Scientist: The target is a bacterial MPN domain-containing protein: MTPTALFVPSAAFATMIGHMYDGYPLEACGLLIGSGQRVDRFVPCTNLSRSARVYTIDPKEHLRAERDADDAGREVIGVVHSHTHSEPYPSPTDVAQAPDPSWHYVIVSLKREAPETRSYRIVDGEISEEPIAVA

The starting antibody Fv, numbered sequentially along each chain, is: VH: EVQLVESGGGLVQPGGSLRLSCAASGFTLDFYYINWVRQAPGKGLEWVGQILIILKVSTTHYAESVKGRFTISRDDSKNSLYLQMNSLKTEDTAVYYCARPDGGRRDFAYWGQGTTVTVSS VL: DIVMTQTPLSLSVTPGQPASISCKSSQSLSGGDGYIVLNWVLQKPGQSPQRLIYENSKRSSGVPDRFSGSGSGTDFTLKISRVEAEDVGVYYCMQDSRMYTFGQGTKLEIK

Predicted complex (target, then binder):
Amino acid sequence: MTPTALFVPSAAFATMIGHMYDGYPLEACGLLIGSGQRVDRFVPCTNLSRSARVYTIDPKEHLRAERDADDAGREVIGVVHSHTHSEPYPSPTDVAQAPDPSWHYVIVSLKREAPETRSYRIVDGEISEEPIAVA
Amino acid sequence: EVQLVESGGGLVQPGGSLRLSCAASGFTLDFYYINWVRQAPGKGLEWVGQILIILKVSTTHYAESVKGRFTISRDDSKNSLYLQMNSLKTEDTAVYYCARPDGGRRDFAYWGQGTTVTVSS
Amino acid sequence: DIVMTQTPLSLSVTPGQPASISCKSSQSLSGGDGYIVLNWVLQKPGQSPQRLIYENSKRSSGVPDRFSGSGSGTDFTLKISRVEAEDVGVYYCMQDSRMYTFGQGTKLEIK
């Protein structure tokens, strides 16, 4: 069966892309808040690695996002990061850092003139792409 | 070929208003940080503000010297940006340029020819 | 705001001789992995500004190889190995780490 699309509101998508641009040429990252296959908002986060090749979300920001989501009856449902010079596909490091099989792993590539965004599920090291619907 | 063309400059008294245009050709406005940069007579370059347009959502930022007085907007039908300048001061006298980066970069790879604003009493 | 300071503010050079322009930032412009958010812009007399160097050391298309950028952290240098008459103008460094700020400019003149 074809995977159901991840729904991203236009406002969340715009915030996400802007945050990735603001971090160029370093990787930027943030969290997706929502439920199931629906994103409610994007939470910009700090990449503690300060790297163009890897990212580490600030644990304090991650914990705060989890608490805020719980208080609103929502969840952290995924993570977004940029690839400033490579394809929008999970690297071996990205797979190693993907412990939650229920999360959406979204990658924004800034390699080309226009940003290229893809979403993945990562289950036991296996990568599968899911569609993104922006509306 | 990527081009940016500014227009709408002129002479205005302090406290007045003026709207500048930046007409883009060779690309669509979406997915670029497009910037306004000014240069007072005999002086250096000063960043004024920027706009990023993603799927009809606009995000703008401004230099402190113009915040609250200047507004950047767009007209997609004309592939153009506007700089609305209100409460103009003599120190706003400058040549105004619009500029665009290469892709997701934040540099100023392309510049327009500029349009001159003179604010004098 | 990140303050950008250029020296010298004016430079007079005999054609064929080298030139060097210094730019210092109030905060580090070096990121992880060595990426640097420092640019050089040239404004020739009567013309619009044009990008000369981006990411500290990368020349824009059409820029001769006699122009080179170098440095790291807070200290950056633009070098012209052999100045030519067409190199006259004002050179600005610019950071793009936190919004944008320009140096004061260095006016390059011949003779």

Colleague: Every structure and effect here is predicted, and none comes from measurement.

Scientist: The first variant has heavy-chain L52Y and light-chain Y35G. Leu52 rests on target Tyr21, while Tyr35 lies against target Pro25, Ala52 and His85, hydrogen-bonding to the histidine. Is binding increased, decreased or unchanged?

Colleague: Greatly decreased, in the prediction, so the start remains the baseline. No reliable pose emerges. Glycine removes a whole ring and tyrosine may crowd target Tyr21, so either swap could be responsible.

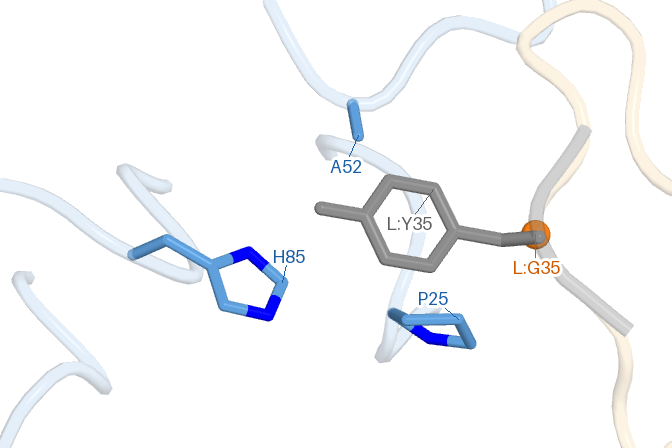
Light-chain Y35G laid onto the baseline pose, with the old side chain gray, the new residue orange, and target Pro25, Ala52 and His85 blue. Only one of the repeated predictions is pictured each time, with dashes for its possible hydrogen bonds; the text counts only contacts that most of the models share.

Scientist: Heavy-chain Tyr32 hydrogen-bonds to target Glu113, and heavy-chain Val57 touches target Ala14. What do Y32N and V57I do to binding strength?

Colleague: Predicted strength decreases. The new contacts are uncertain, but asparagine may be too short to reach the glutamate.

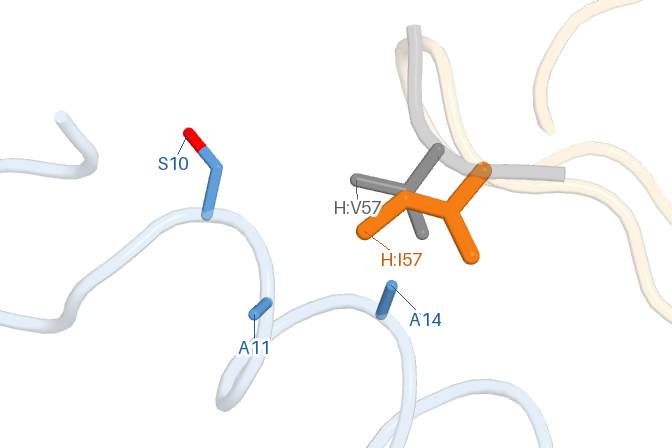
Heavy-chain V57I beside target Ser10, Ala11 and Ala14.

Scientist: Take heavy-chain I54Y, R100H and R106F. Ile54 sits against target Phe13, Ala14 and Ile17; Arg100 and Arg106 form salt bridges with target Glu113 and Asp22, respectively. Does this variant bind less or more avidly than the baseline?

Colleague: Far less avidly, as modelled, and it cannot be placed with confidence. Removing two positive partners of acidic residues is probably costly, and tyrosine may fit poorly against the target helix.

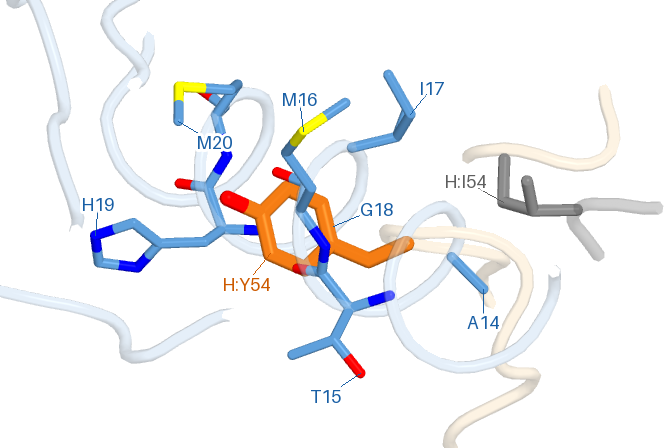
Heavy-chain I54Y laid onto the baseline pose, near target Ala14, Ile17 and Gly18.

Scientist: Next are heavy-chain Y32L and Y33H with light-chain D33I. Tyr32 bonds to target Glu113; Tyr33 touches target Tyr21 and hydrogen-bonds to Asp22. Asp33 hydrogen-bonds to target Ser51 and the Ala52 backbone, and pairs with Arg53. How would you classify the effect?

Colleague: Computed binding is decreased. The pose is unresolved, but leucine and isoleucine side chains cannot hydrogen-bond, so polar links on both chains are probably lost.

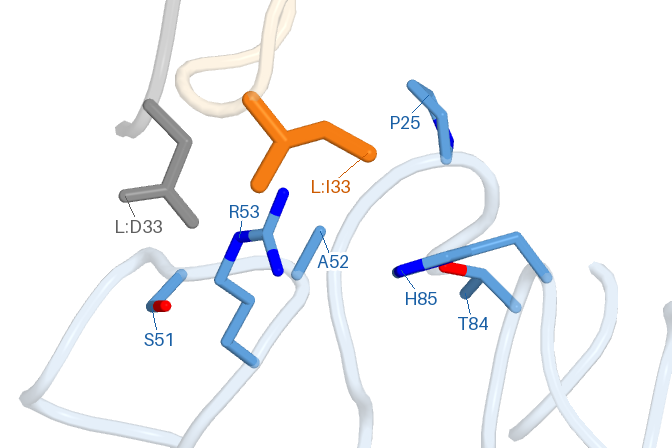
Light-chain D33I with target Ser51, Ala52 and Arg53.

Scientist: What is the impact of heavy-chain I54V and V57F with light-chain Y35F? Ile54 and Val57 meet the target helix around Ala14, and Tyr35 hydrogen-bonds to target His85.

Colleague: Binding is expected to weaken. Without a dependable structure, I can only suggest causes: valine covers less of the helix, Phe57 may be too bulky, and Phe35 lacks the hydroxyl for that bond.

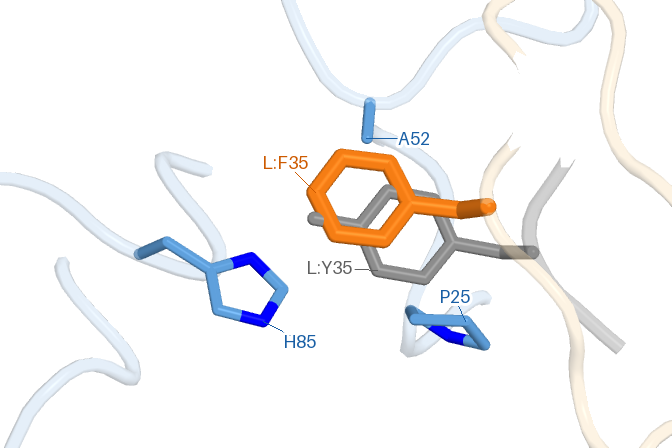
Light-chain Y35F with target Pro25, Ala52 and His85.

Scientist: Consider heavy-chain L52S and G103K with light-chain E55H. Leu52 contacts target Tyr21, whereas Gly103 and Glu55 only graze target Glu113 and Tyr24, respectively. Less or more avid?

Colleague: Much less avid, by prediction, with no trustworthy pose. Serine gives up hydrophobic surface. Lysine might seem suited to a nearby glutamate, but the loop may need glycine's small size or flexibility.

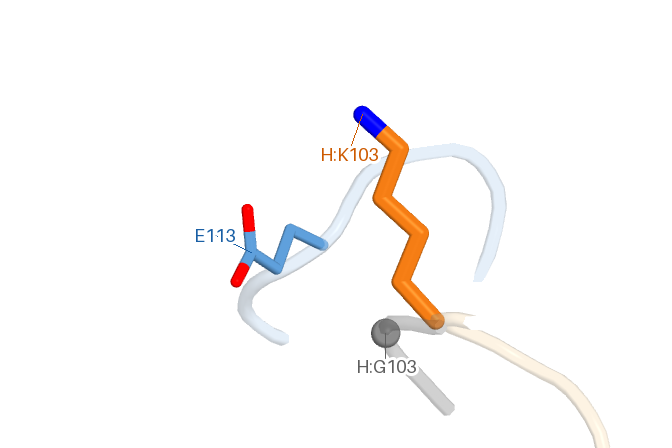
Heavy-chain G103K near target Glu113.

Scientist: Heavy-chain Y32H and Y33H replace the tyrosines that hydrogen-bond to target Glu113 and Asp22. Does binding rise, fall or hold?

Colleague: It is predicted to fall, and the arrangement is unclear. Histidine is aromatic and can donate a hydrogen bond, but its shorter reach may leave those carboxylates unpaired.

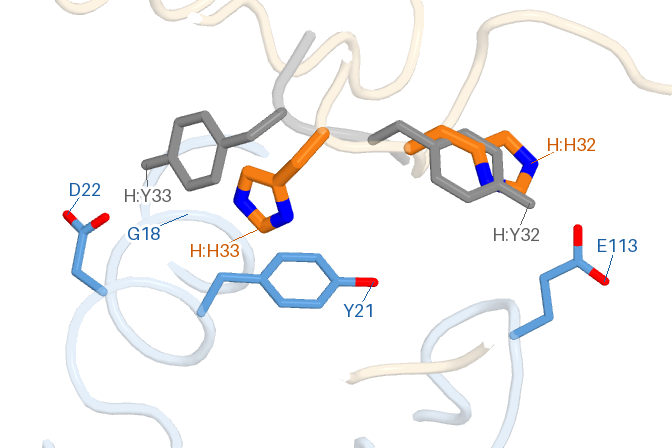
Heavy-chain Y32H and Y33H with target Tyr21, Asp22 and Glu113.

Scientist: Suppose the same tyrosines change through heavy-chain Y32W and Y33T, with light-chain E55H at the edge of target Tyr24. What happens to binding strength?

Colleague: Computed strength drops sharply, and no contacts can be assigned reliably. Threonine probably cannot both cover target Tyr21 and reach Asp22, while tryptophan puts its hydrogen-bond donor in a different place.

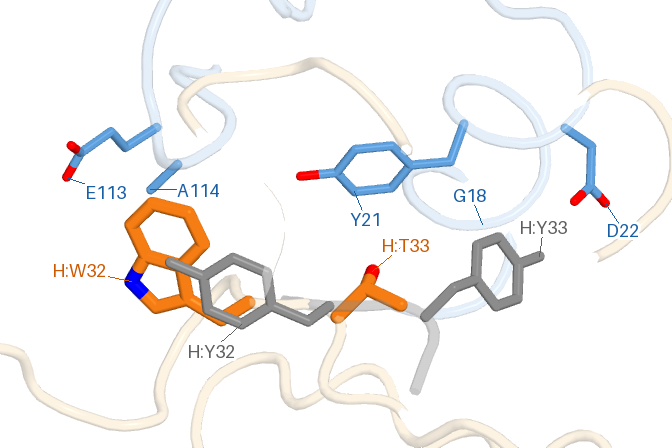
Heavy-chain Y32W and Y33T with target Tyr21, Asp22 and Glu113.

Scientist: Now heavy-chain F31I, Y33H and L52Y. Phe31 leans on target Pro115 and makes a backbone hydrogen bond to target Tyr21, which Tyr33 and Leu52 also touch. Is binding less or more avid?

Colleague: Less avid, as predicted, with an unsettled pose. All three swaps surround target Tyr21, so together they may spoil the fit around its ring.

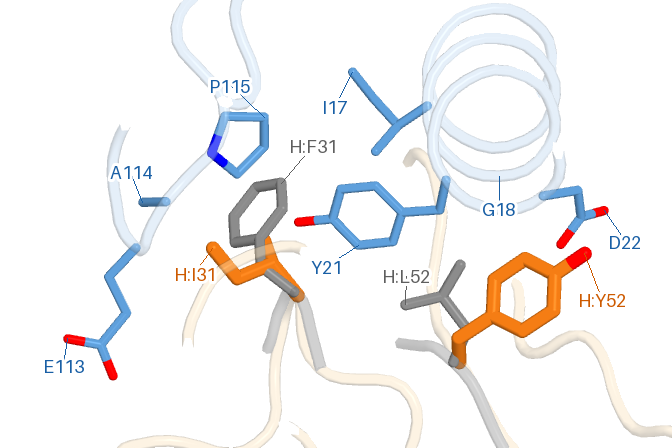
Heavy-chain F31I and L52Y laid onto the baseline pose, with target Ile17, Tyr21 and Pro115.

Scientist: Heavy-chain Asp102 has no lasting target contact, and heavy-chain Arg105 lies against target Tyr24. How would you classify D102E with R105V?

Colleague: Predicted binding is increased, and both swaps enter the baseline. Val105 touches target Tyr21 as well as Tyr24, Glu102 brushes target Glu113, and heavy-chain Phe31 gains contact with target Phe13. Broader nonpolar packing may explain the gain, though neither swap is tested alone.

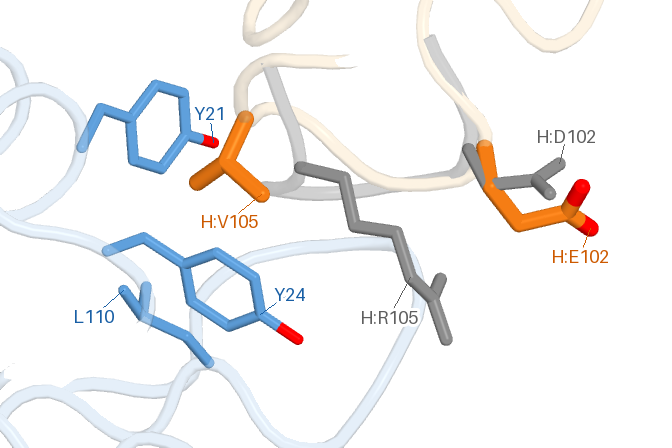
Heavy-chain D102E and R105V with target Tyr21, Tyr24 and Leu110.

Scientist: On that baseline, what is the impact of heavy-chain Y32F and R100L with light-chain G31V? Tyr32 and Arg100 both hold target Glu113, and Gly31 skims target Leu26 and Arg50.

Colleague: Modelled binding strength decreases greatly. There is no firm pose, but losing both the hydroxyl and the positive charge would deprive that glutamate of two partners.

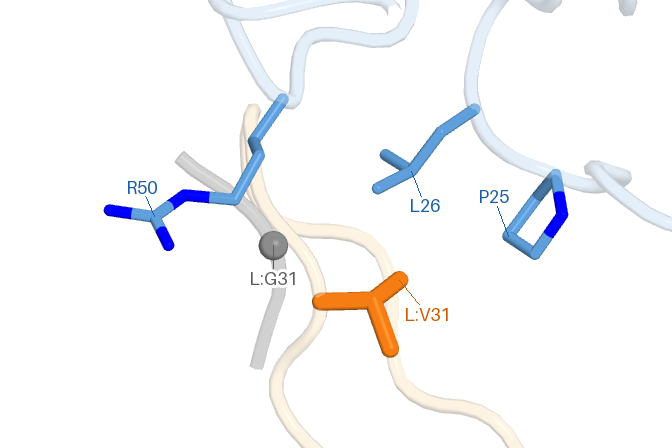
Light-chain G31V beside target Pro25, Leu26 and Arg50.

Scientist: Take heavy-chain R100Y and E102Y with light-chain D33R. Arg100 pairs with target Glu113, which Glu102 hardly reaches, and Asp33 pairs with target Arg53. Less or more avid?

Colleague: Far less avid, the prediction says, leaving the geometry undetermined. Both salt bridges would disappear, and the new arginine could repel target Arg53.

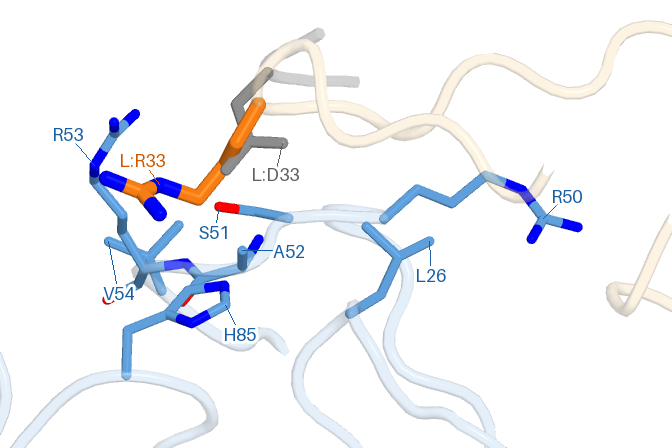
Light-chain D33R laid onto the baseline pose, near target Arg50, Ser51, Ala52 and Arg53.

Scientist: Next come heavy-chain L55T and V57F with light-chain D33Y. Leu55 touches target Ser10, Phe13 and Val134, Val57 meets target Ala14, and Asp33 holds the target loop from Ser51 to Arg53. Is binding increased, decreased or unchanged?

Colleague: Strongly decreased, as computed, without a credible placement. Threonine offers less hydrophobic surface, and the two new rings may be awkward replacements for a compact valine and a charged aspartate.

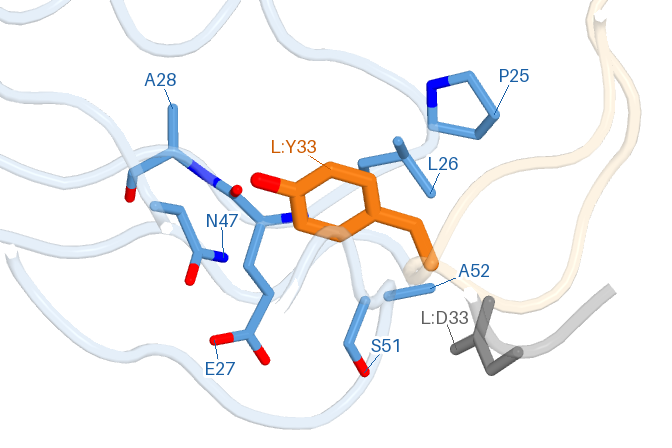
Light-chain D33Y laid onto the baseline pose, near target Pro25, Leu26, Ser51 and Ala52.

Scientist: What do heavy-chain G104P and V105R with light-chain S30Q do to binding strength? Gly104 grazes target Tyr21 and Glu113, Val105 touches target Tyr21 and Tyr24, and Ser30 has no steady partner.

Colleague: Predicted strength increases greatly, making this the baseline. Pro104 lies against both target tyrosines, the restored Arg105 touches Tyr24, and heavy-chain Gly103 gains a backbone hydrogen bond to target Glu113. Gln30 still has no steady partner. Some packing is lost: heavy-chain Phe31 with target Phe13, and light-chain Tyr35 and Val37 with target His85 and Pro25, respectively. Proline may stiffen the loop in a useful shape, although its contribution is not isolated.

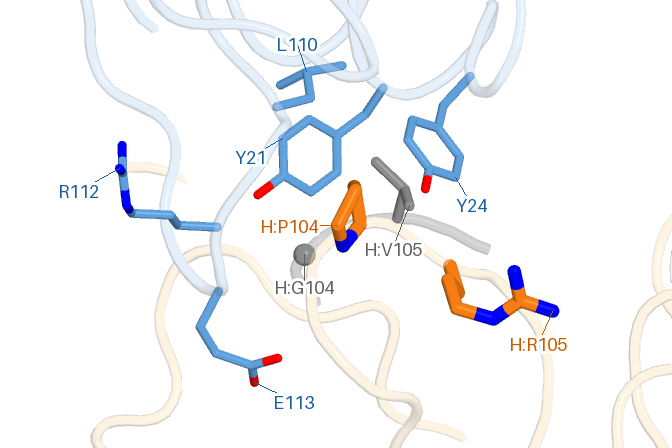
Heavy-chain G104P and V105R with target Tyr21, Tyr24 and Glu113.

Scientist: Heavy-chain E102R and P104L replace the glutamate skimming target Glu113 and the proline against target Tyr21 and Tyr24. Does this bind less or more avidly?

Colleague: Far less avidly, as modelled. Leu104 reaches target Tyr21, Leu110, Glu113, Ala114 and Pro115 but leaves Tyr24, and light-chain Asp33 gains packing with target Ala52. Arg102 only brushes target Glu113, which loses its bonds to heavy-chain Tyr32, Arg100 and Gly103. The added packing apparently cannot repay the loss of that polar network.

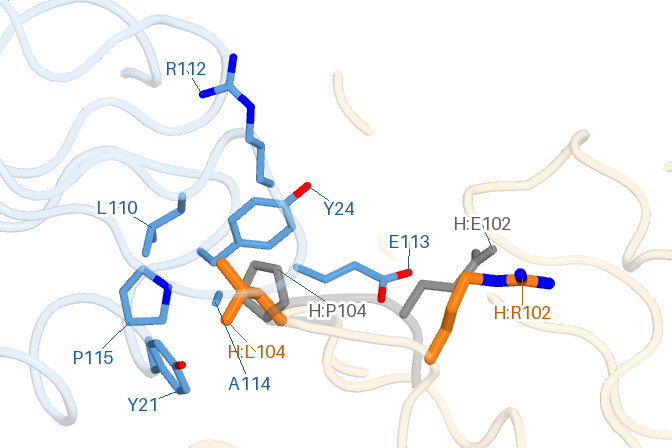
Heavy-chain E102R and P104L with target Tyr21, Tyr24, Leu110, Glu113 and Pro115.

Scientist: How would you classify heavy-chain V57I with light-chain G32S? Val57 rests on target Ala14, and Gly32 now lightly touches target Leu26 and Arg50.

Colleague: Predicted binding is decreased. Ile57 adds target Ala11 to its contacts, Ser32 grazes only target Arg50, and light-chain Asp33 stops packing against target Ser51. Replacing glycine may shift the light-chain loop, but the contacts do not settle the cause.

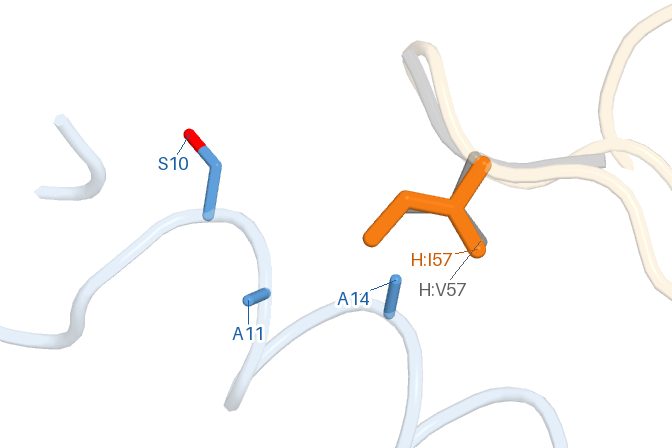
Heavy-chain V57I with target Ser10, Ala11 and Ala14.

Scientist: What is the impact of heavy-chain L52Y with light-chain G32A and Y35N? Leu52 meets target Tyr21, Gly32 skims target Leu26 and Arg50, and Tyr35 covers target Pro25 and Leu26.

Colleague: Computed binding strength falls steeply, with no convincing pose. Asparagine probably cannot replace the ring on that nonpolar patch, and the other swaps may add crowding.

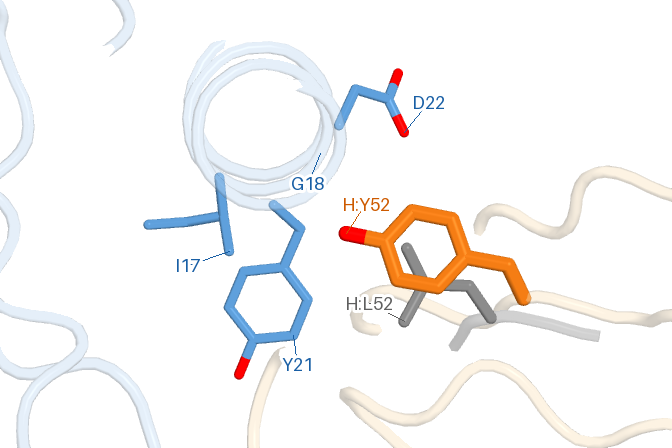
Heavy-chain L52Y near target Ile17, Gly18, Tyr21 and Asp22.

Scientist: Which design comes out best overall?

Colleague: The one carrying heavy-chain D102E and G104P and light-chain S30Q, with heavy-chain Arg105 back in place. It is predicted to bind far better than the start, in a confidently modelled complex: VH: EVQLVESGGGLVQPGGSLRLSCAASGFTLDFYYINWVRQAPGKGLEWVGQILIILKVSTTHYAESVKGRFTISRDDSKNSLYLQMNSLKTEDTAVYYCARPEGPRRDFAYWGQGTTVTVSS VL: DIVMTQTPLSLSVTPGQPASISCKSSQSLQGGDGYIVLNWVLQKPGQSPQRLIYENSKRSSGVPDRFSGSGSGTDFTLKISRVEAEDVGVYYCMQDSRMYTFGQGTKLEIK

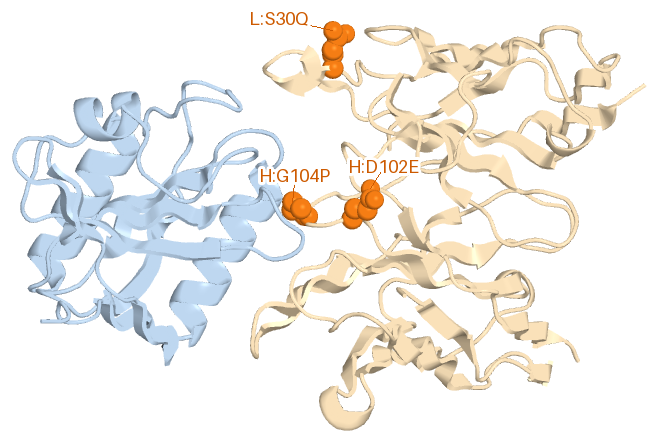
The whole final complex, with the target pale blue, the binder pale orange, and side chains that differ from the start as orange spheres.

Scientist: What does this target want from a binder?

Colleague: The swaps come in groups, so preferences at single positions are inferences. The predictions favor enclosing target Tyr21 with heavy-chain Tyr33, Leu52 and Pro104, while Pro104 and Arg105 cover target Tyr24. They also favor donors and positive charge at the target's acids: heavy-chain Tyr32, Arg100 and the Gly103 backbone for Glu113, and heavy-chain Tyr33 and Arg106 for Asp22 and its backbone.

Along target Phe13, Ala14 and Ile17, they favor hydrophobic heavy-chain residues: Phe31 and the aliphatic Ile54, Leu55 and Val57. On the light chain, they favor a small acidic Asp33 beside target Ser51 and Ala52, and an aromatic Tyr35 over target Pro25 and Leu26.

They disfavor variants that shorten the contacting tyrosines, put rings at heavy-chain 52, 54 or 57, replace heavy-chain Gly103 or light-chain Gly31 or Gly32, or trade the bonds to target Glu113 for extra hydrophobic contact.